A lone tryptophan, set on a strand near a loop proline and a helix bearing isoleucines and basic side chains, marked the site chosen on the target, an ADP-ribosyl-(dinitrogen reductase) hydrolase from Acinetobacter. The binder was a nanobody, numbered here sequentially along its chain. All structures and outcomes below were computed, and none was measured in the laboratory.

Target sequence: MDVEEPALKFVFSPKISTKLADENHNVSEQEVREAFFNSDGRSLIDPREKHKTNPPTLWFVSETNKGRILKVCYVFDGEHTVYVKTAYEATDNIIRIFEKYSN

Starting nanobody: QVQLVESGGGLVQAGGSLRLSCAASRSDVSIYFMGWYRQAPGKQRELVADISDDGSTKYADSVKGRFTIARDNAKNTAYLQMNSLKPEDTAVYYCNAVLMTEYFEELWGQGTQVTVSS

Backbone model:
Amino acid sequence: MDVEEPALKFVFSPKISTKLADENHNVSEQEVREAFFNSDGRSLIDPREKHKTNPPTLWFVSETNKGRILKVCYVFDGEHTVYVKTAYEATDNIIRIFEKYSN
Amino acid sequence: QVQLVESGGGLVQAGGSLRLSCAASRSDVSIYFMGWYRQAPGKQRELVADISDDGSTKYADSVKGRFTIARDNAKNTAYLQMNSLKPEDTAVYYCNAVLMTEYFEELWGQGTQVTVSS
């Protein structure tokens, strides 16, 4: 039996899809998928959401294929499903904190 | 608005101990990471130890086994217990904190001198 690596499944609820498209975020779902695929797999626990989700909400910084740098917050089910919670352009400060603490 | 207040530095003989404290000026702010950096004359500032809000710690190799970082989240205070001090530990020690805000504001203390005499 040929074993194919399971692809990640991304879930954007209708509320999240609307939020990502608004003027304060302006991030497409494709850009979020690109940020995940371009990531090196490091994530931090989101301290503002730490006890509000189970599993806990995580975040990382990565770039889209066109070089836009995003902060992405998500919940992973432990298997293959990613529930996107938010995404927006990362500030220099967010990038610095991610790089400082994610190693 | 939020300031870090450091204390506990000074002069100590080699083999001695010191305990540094760093308190945020407000208790109504949540802090993500707290830590200590040090800078000796002519050297770059280096991480000594940090501690996350969940208690996870990280130490520089040069201080492992001798220094212990802890925090009291109710008081927004971190402590650095420094044992078995060596002359090479002589430096200005800076407290650092990352706030639990949307943009993770970073704060630095004024620094406190630690001098270890042989």

In the starting model, the nanobody's CDR3 laid Phe104 against the target's Pro47, Trp59 and Ile97, while Tyr32 of CDR1 hydrogen-bonded to the same tryptophan. Salt bridges flanked this hydrophobic centre, joining binder Asp53 to target Lys50, and binder Glu106 to target Arg96 and Lys100.

The first mutant, D54G+Y103R+E105H, ranked far worse than the start. In CDR3, Tyr103 had rested against the target's Thr91 and Ile94, whereas binder Asp54 and Glu105 only grazed the surface. Arginine may have been unwelcome beside an already basic helix, but the mutant had no reliable pose in which to check this.

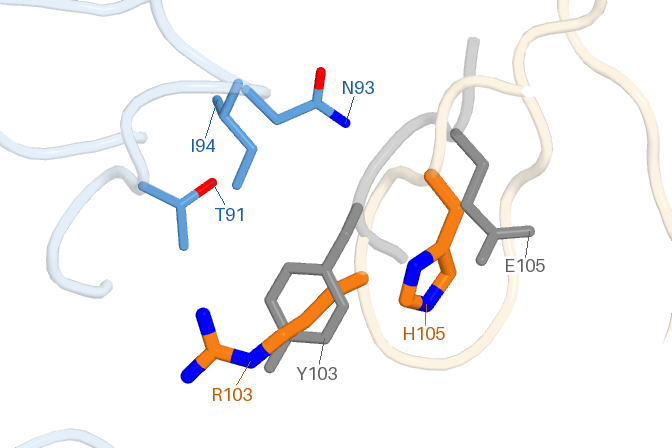
Y103R and E105H near target Thr91, Asn93 and Ile94, with old side chains in gray, new ones in orange and target residues in blue. Each close-up shows one of several predicted models, with close polar atoms joined by dashes; the text follows the consensus of the predictions, so the two can differ.

With Y103F+E105G, predicted affinity fell steeply, and the nanobody could not be placed with confidence. Phenylalanine kept the ring that had met target Thr91 and Ile94, losing only the hydroxyl. Binder Glu105 had scarcely reached target Asn93, so any harm from glycine may have come from loosening the CDR3 backbone.

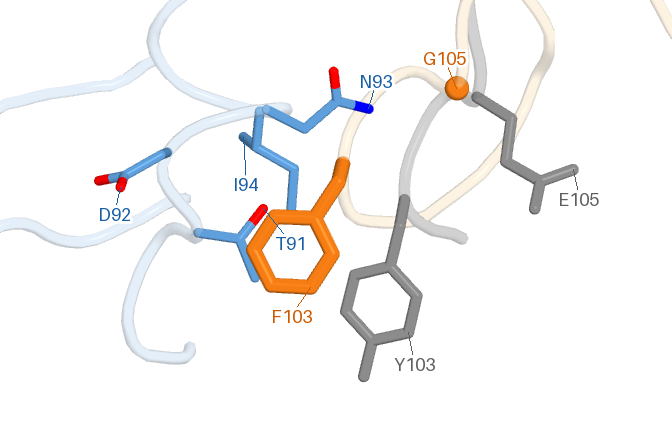
Y103F and E105G, overlaid on the earlier pose, beside target Thr91, Asp92, Asn93 and Ile94.

F33L+E102Q came out far behind in the prediction, with no dependable binding geometry. Phe33 of CDR1 had leaned on target Tyr101, and Glu102 of CDR3 on target Tyr88. Leucine gave up a contact between aromatic rings, and glutamine removed a negative charge facing a basic site; either could have mattered.

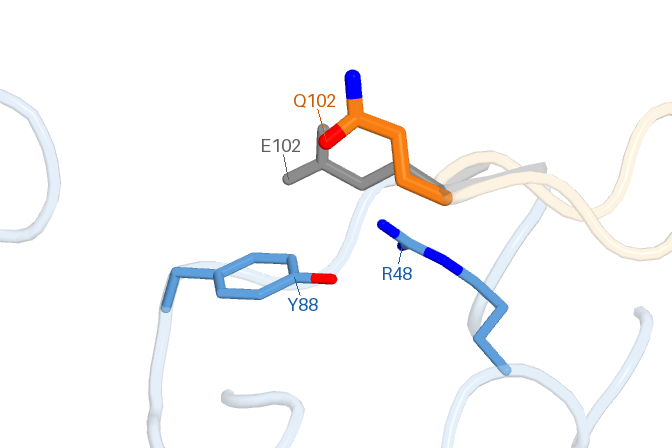
E102Q, superimposed on the earlier pose, with target Arg48 and Tyr88.

The mutant F33L+E102I+Y103F also ranked far worse, and its placement was uncertain. It repeated the leucine opposite target Tyr101 and stripped polar groups from the CDR3 side chains facing target Tyr88 and Thr91. A greasier loop evidently brought no rescue. The shared F33L was a suspect, although it was never tried alone.

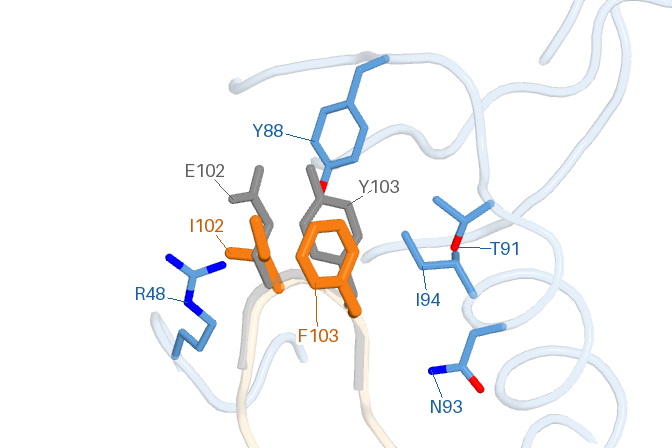
Y103F and E102I, laid onto the earlier pose, near target Tyr88, Thr91 and Ile94.

Y32F+F33I+T101Q lowered predicted affinity sharply and left no trustworthy pose. Binder Tyr32 had covered target Pro47 while hydrogen-bonding to Trp59 and the backbone of Ile45, and a phenylalanine side chain could make no such bonds. Isoleucine also removed the neighbouring ring that met target Tyr101. These CDR1 losses seemed likelier causes than the change at binder Thr101, which only brushed target Arg48.

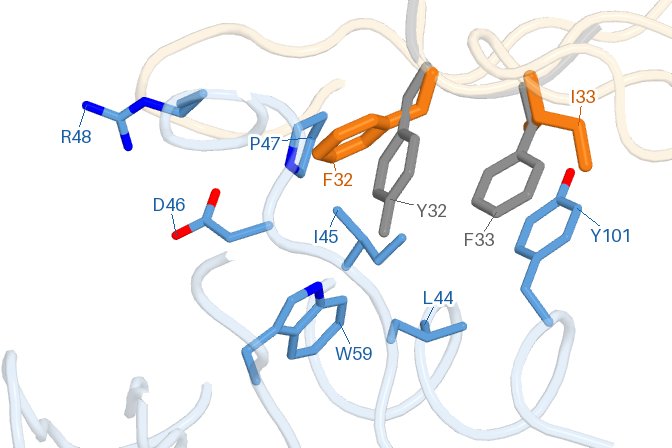
Y32F and F33I, overlaid on the earlier pose, among target Ile45, Pro47, Trp59 and Tyr101.

S52T+E102D ranked worse than the start. Ser52 in CDR2 had made no lasting contact, while Glu102 in CDR3 had lain along target Tyr88. Aspartate kept the charge on a shorter arm and perhaps fell short of that ring, though the modelled complex was too uncertain to tell.

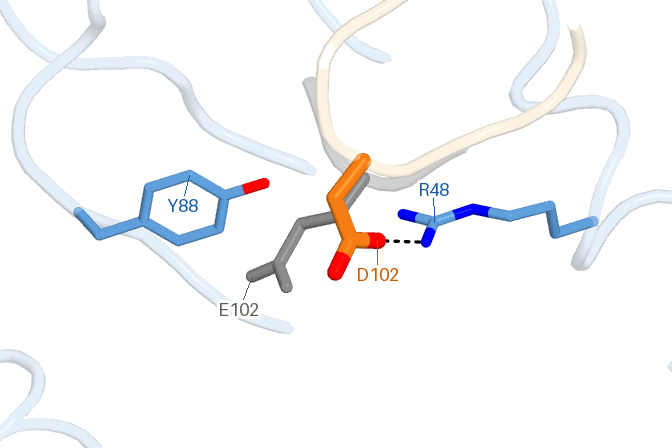
E102D beside target Arg48 and Tyr88.

Predicted affinity rose with D50P+N96S, which became the best design so far. In CDR2, Asp50 had hardly reached target Tyr101, whereas proline set its nonpolar ring against it. At binder position 96, serine gave up the asparagine's hydrogen bond to target Lys100 and only skimmed Tyr101. Elsewhere, binder Lys58 gained a hydrogen bond to the backbone of target Asn103. The gains presumably outweighed the lost bond, but neither mutation could be credited alone.

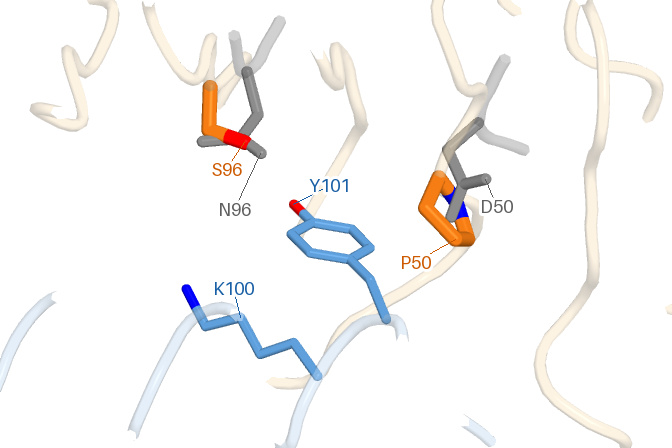
N96S and D50P with target Lys100 and Tyr101.

Made from that new design, P50N+E105Y came out far behind it in the prediction. Asparagine put a polar amide where proline had met target Tyr101, and tyrosine brought bulk to a CDR3 position that had just grazed target Asn93. Lost packing, crowding and lost negative charge were all possible causes, with no credible pose to distinguish them.

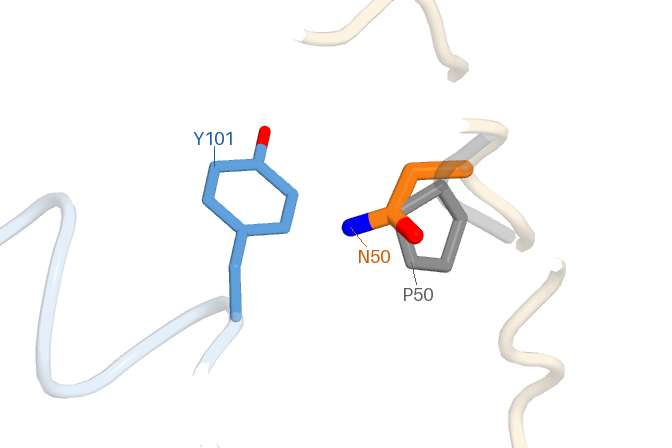
P50N, superimposed on the earlier pose, opposite target Tyr101.

Y32M+M100W ranked far worse and yielded no convincing complex. Both original binder residues had pressed on target Pro47. Methionine could not reproduce the tyrosine's hydrogen bonds to target Ile45 and Trp59, and a rigid tryptophan in CDR3 may have been too large for the space a flexible methionine had filled.

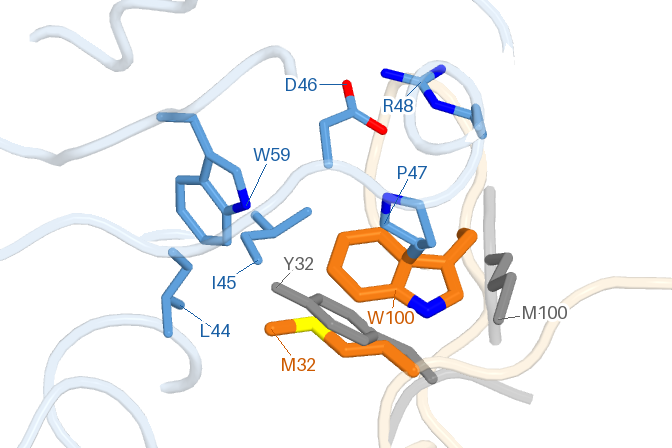
Y32M and M100W around target Ile45, Pro47, Arg48 and Trp59.

For F33W+T101D, the fall in predicted affinity was large, and the pose was unresolved. Binder Phe33 by then touched both Leu44 and Tyr101 of the target, and a larger indole may not have fitted there. The aspartate replaced a CDR3 threonine in only glancing contact with target Arg48, making it the less obvious cause.

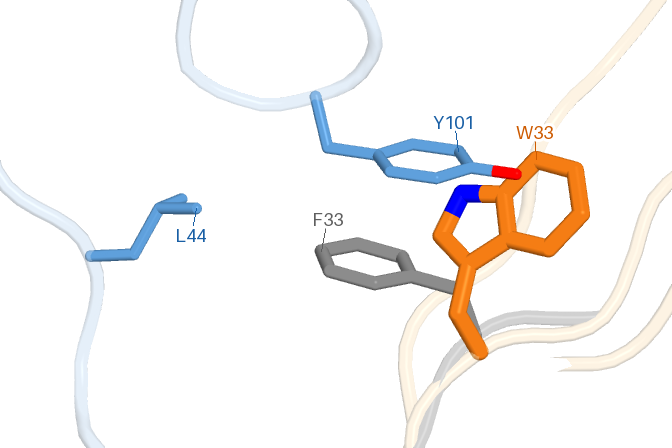
F33W, laid onto the earlier pose, with target Leu44 and Tyr101.

D54G+Y103T came out ahead in the prediction and was carried forward with D50P+N96S. Binder Tyr103 had contacted target Tyr88, Thr91 and Ile94 and made a backbone hydrogen bond to Asn93; threonine merely brushed Asn93 and Ile94. Glycine in CDR2 lost a faint contact with target Lys50, while binder Glu106 gained a hydrogen bond to target Tyr101. The thinner local contacts did not explain the improvement. Since D54G had also appeared in the first mutant, that earlier drop probably owed more to Y103R or E105H.

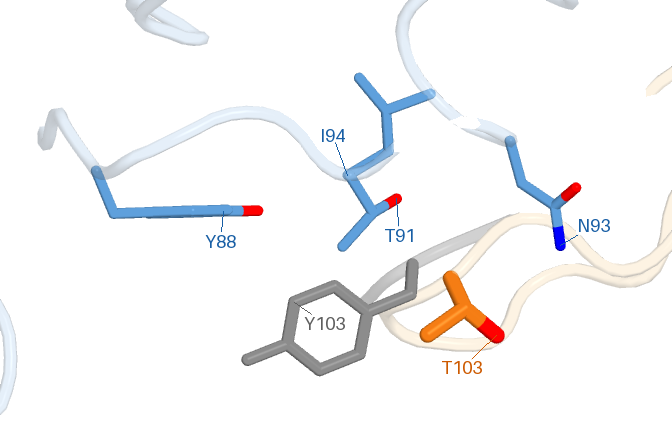
Y103T near target Tyr88, Thr91, Asn93 and Ile94.

Against this design, Y32F+T101S ranked far worse, with no reliable placement. Serine was a small change at a CDR3 position on the fringe of target Arg48. Phenylalanine kept a ring for target Pro47 and Trp59 but lacked the hydroxyl for bonding to Ile45 and Trp59. A second poor result with Y32F, in different company, suggested that this hydroxyl mattered.

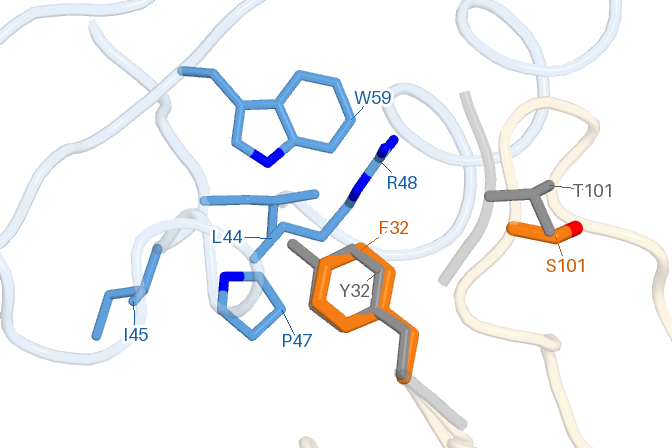
Y32F and T101S with target Ile45, Pro47, Arg48 and Trp59.

T103Y+F104G sent predicted affinity far down, and the model settled on no firm pose. Binder Phe104 had covered the hydrophobic patch formed by target Pro47, Trp59 and Ile97. Glycine left no side chain to bury there and probably made CDR3 floppier, and restoring the tyrosine next door did not compensate.

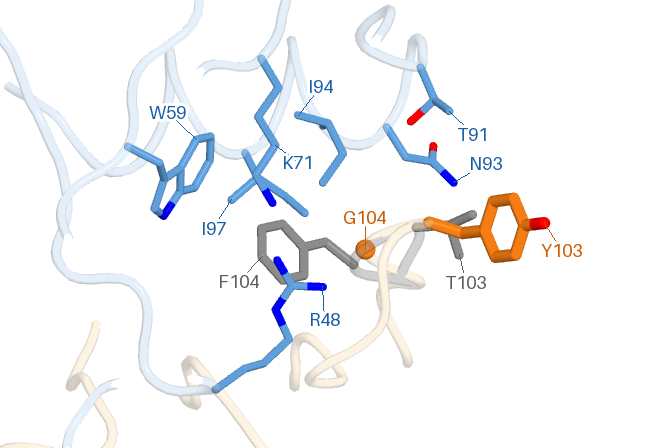
F104G and T103Y near target Trp59, Asn93, Ile94 and Ile97.

The mutant K58N+T101A+T103Y finished behind the best design so far in the prediction. In CDR2, the shorter Asn58 lost the lysine's hydrogen bond to the backbone of target Asn103 and most of its packing there. In CDR3, alanine lost the light touch on target Arg48, while tyrosine regained target Thr91. Binder Tyr37, in the framework, also stopped packing against target Lys100, so the recovered contact apparently counted for less than the losses.

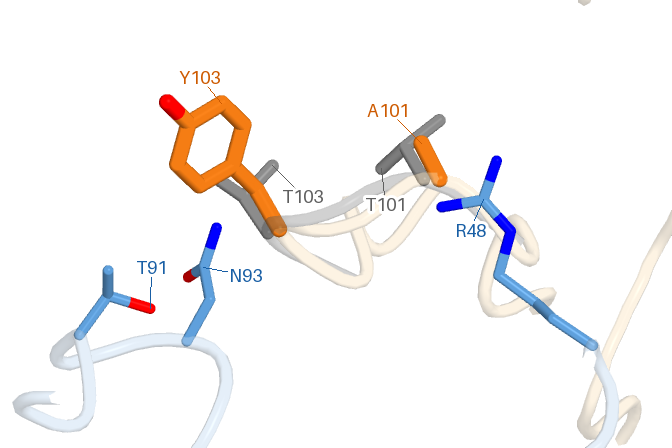
T103Y and T101A beside target Arg48, Thr91 and Asn93.

Y32W+K58H ranked far worse and could not be positioned reliably. Tryptophan was aromatic and able to donate a hydrogen bond, but its size and geometry probably did not suit the tyrosine's place among target Ile45, Pro47 and Trp59. Histidine in CDR2 may also have lacked the reach to bond with target Asn103.

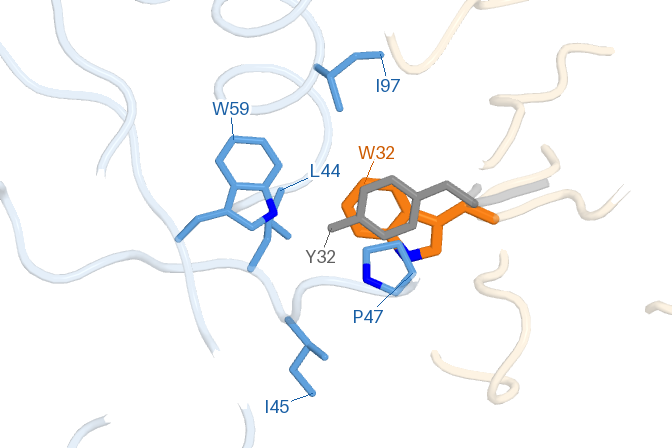
Y32W among target Leu44, Ile45, Pro47, Trp59 and Ile97.

With P50D+T101D+F104L, predicted affinity rose, and this became the best design so far. Binder Leu104 kept the contacts with target Trp59 and Ile97, exchanged Pro47 for Ile94, and made a backbone hydrogen bond to Asn93. Its branched side chain may have nested better against the helix. Binder Asp50, now restored, lay against target Tyr101 as proline had, and binder Asp101 still only grazed target Arg48, though both acids may have suited the basic surface.

The gain belonged to the three mutations together and came despite losses elsewhere. Binder Phe33 no longer touched target Leu44, and binder Tyr37 and Lys58 lost their hydrogen bonds to target Tyr101 and Asn103, respectively.

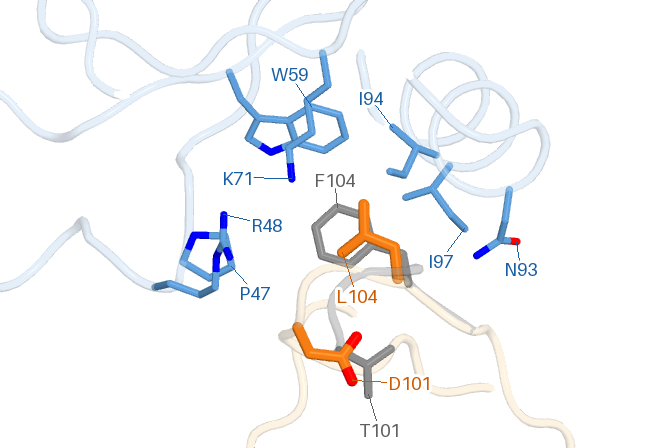
F104L and T101D with target Pro47, Arg48, Trp59, Asn93, Ile94 and Ile97.

F33T+E106P came out far behind in the prediction, without a dependable pose. Glu106 in CDR3 had formed salt bridges with target Arg96 and Lys100 while resting on Ile97. Proline removed that charge and constrained the backbone, and threonine removed the CDR1 ring facing target Tyr101. Either change could plausibly have undone the hold on the helix.

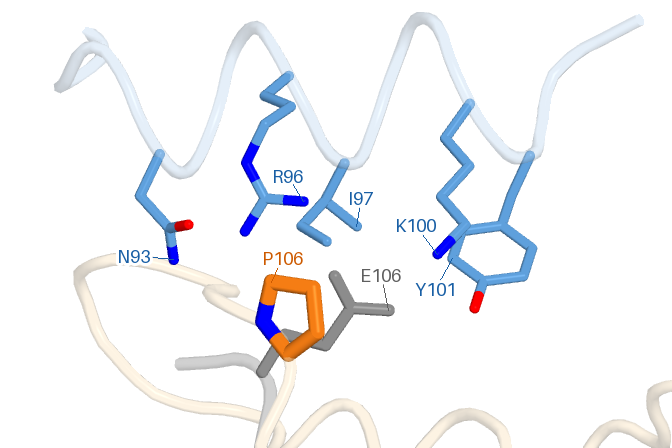
E106P, overlaid on the earlier pose, near target Arg96, Ile97, Lys100 and Tyr101.

The best design overall was therefore the one produced by P50D+T101D+F104L. With position 50 back to aspartate, it differed from the start by D54G+N96S+T101D+Y103T+F104L. It ranked far better than the starting nanobody, and its interface was predicted with moderate confidence.

Final nanobody: QVQLVESGGGLVQAGGSLRLSCAASRSDVSIYFMGWYRQAPGKQRELVADISDGGSTKYADSVKGRFTIARDNAKNTAYLQMNSLKPEDTAVYYCSAVLMDETLEELWGQGTQVTVSS

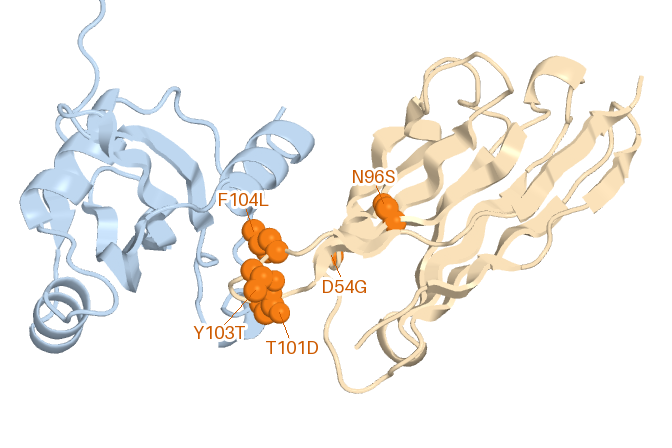
The whole final complex, with the target in pale blue, the binder in pale orange and side chains that differ from the start as orange spheres.

The predictions favoured a binder that surrounded the target's Trp59 with both hydrogen bonding and hydrophobic packing. That meant tyrosine at binder position 32, bonding to target Trp59 and the Ile45 backbone, and a substantial nonpolar side chain at 104, leucine in the best design. Binder Phe33 and Val98 covered target Tyr101, and binder Met100 lay over target Pro47 and Arg48. Around this centre, the favoured designs answered positive charge with acids: binder Asp53 for target Lys50, and binder Glu106 for target Arg96 and Lys100, with the framework's Tyr37 also bonding to that last lysine. A small threonine sufficed at binder position 103.

The changes to avoid, judging by the predictions, were replacing binder Tyr32 or Phe33, even with other aromatics, putting glycine at 104, and putting proline at 106. Every mutant that altered binder Glu102 or Glu105 also ranked worse, which argued for keeping those acids. Because mutations always came in combination, each of these preferences remained an inference.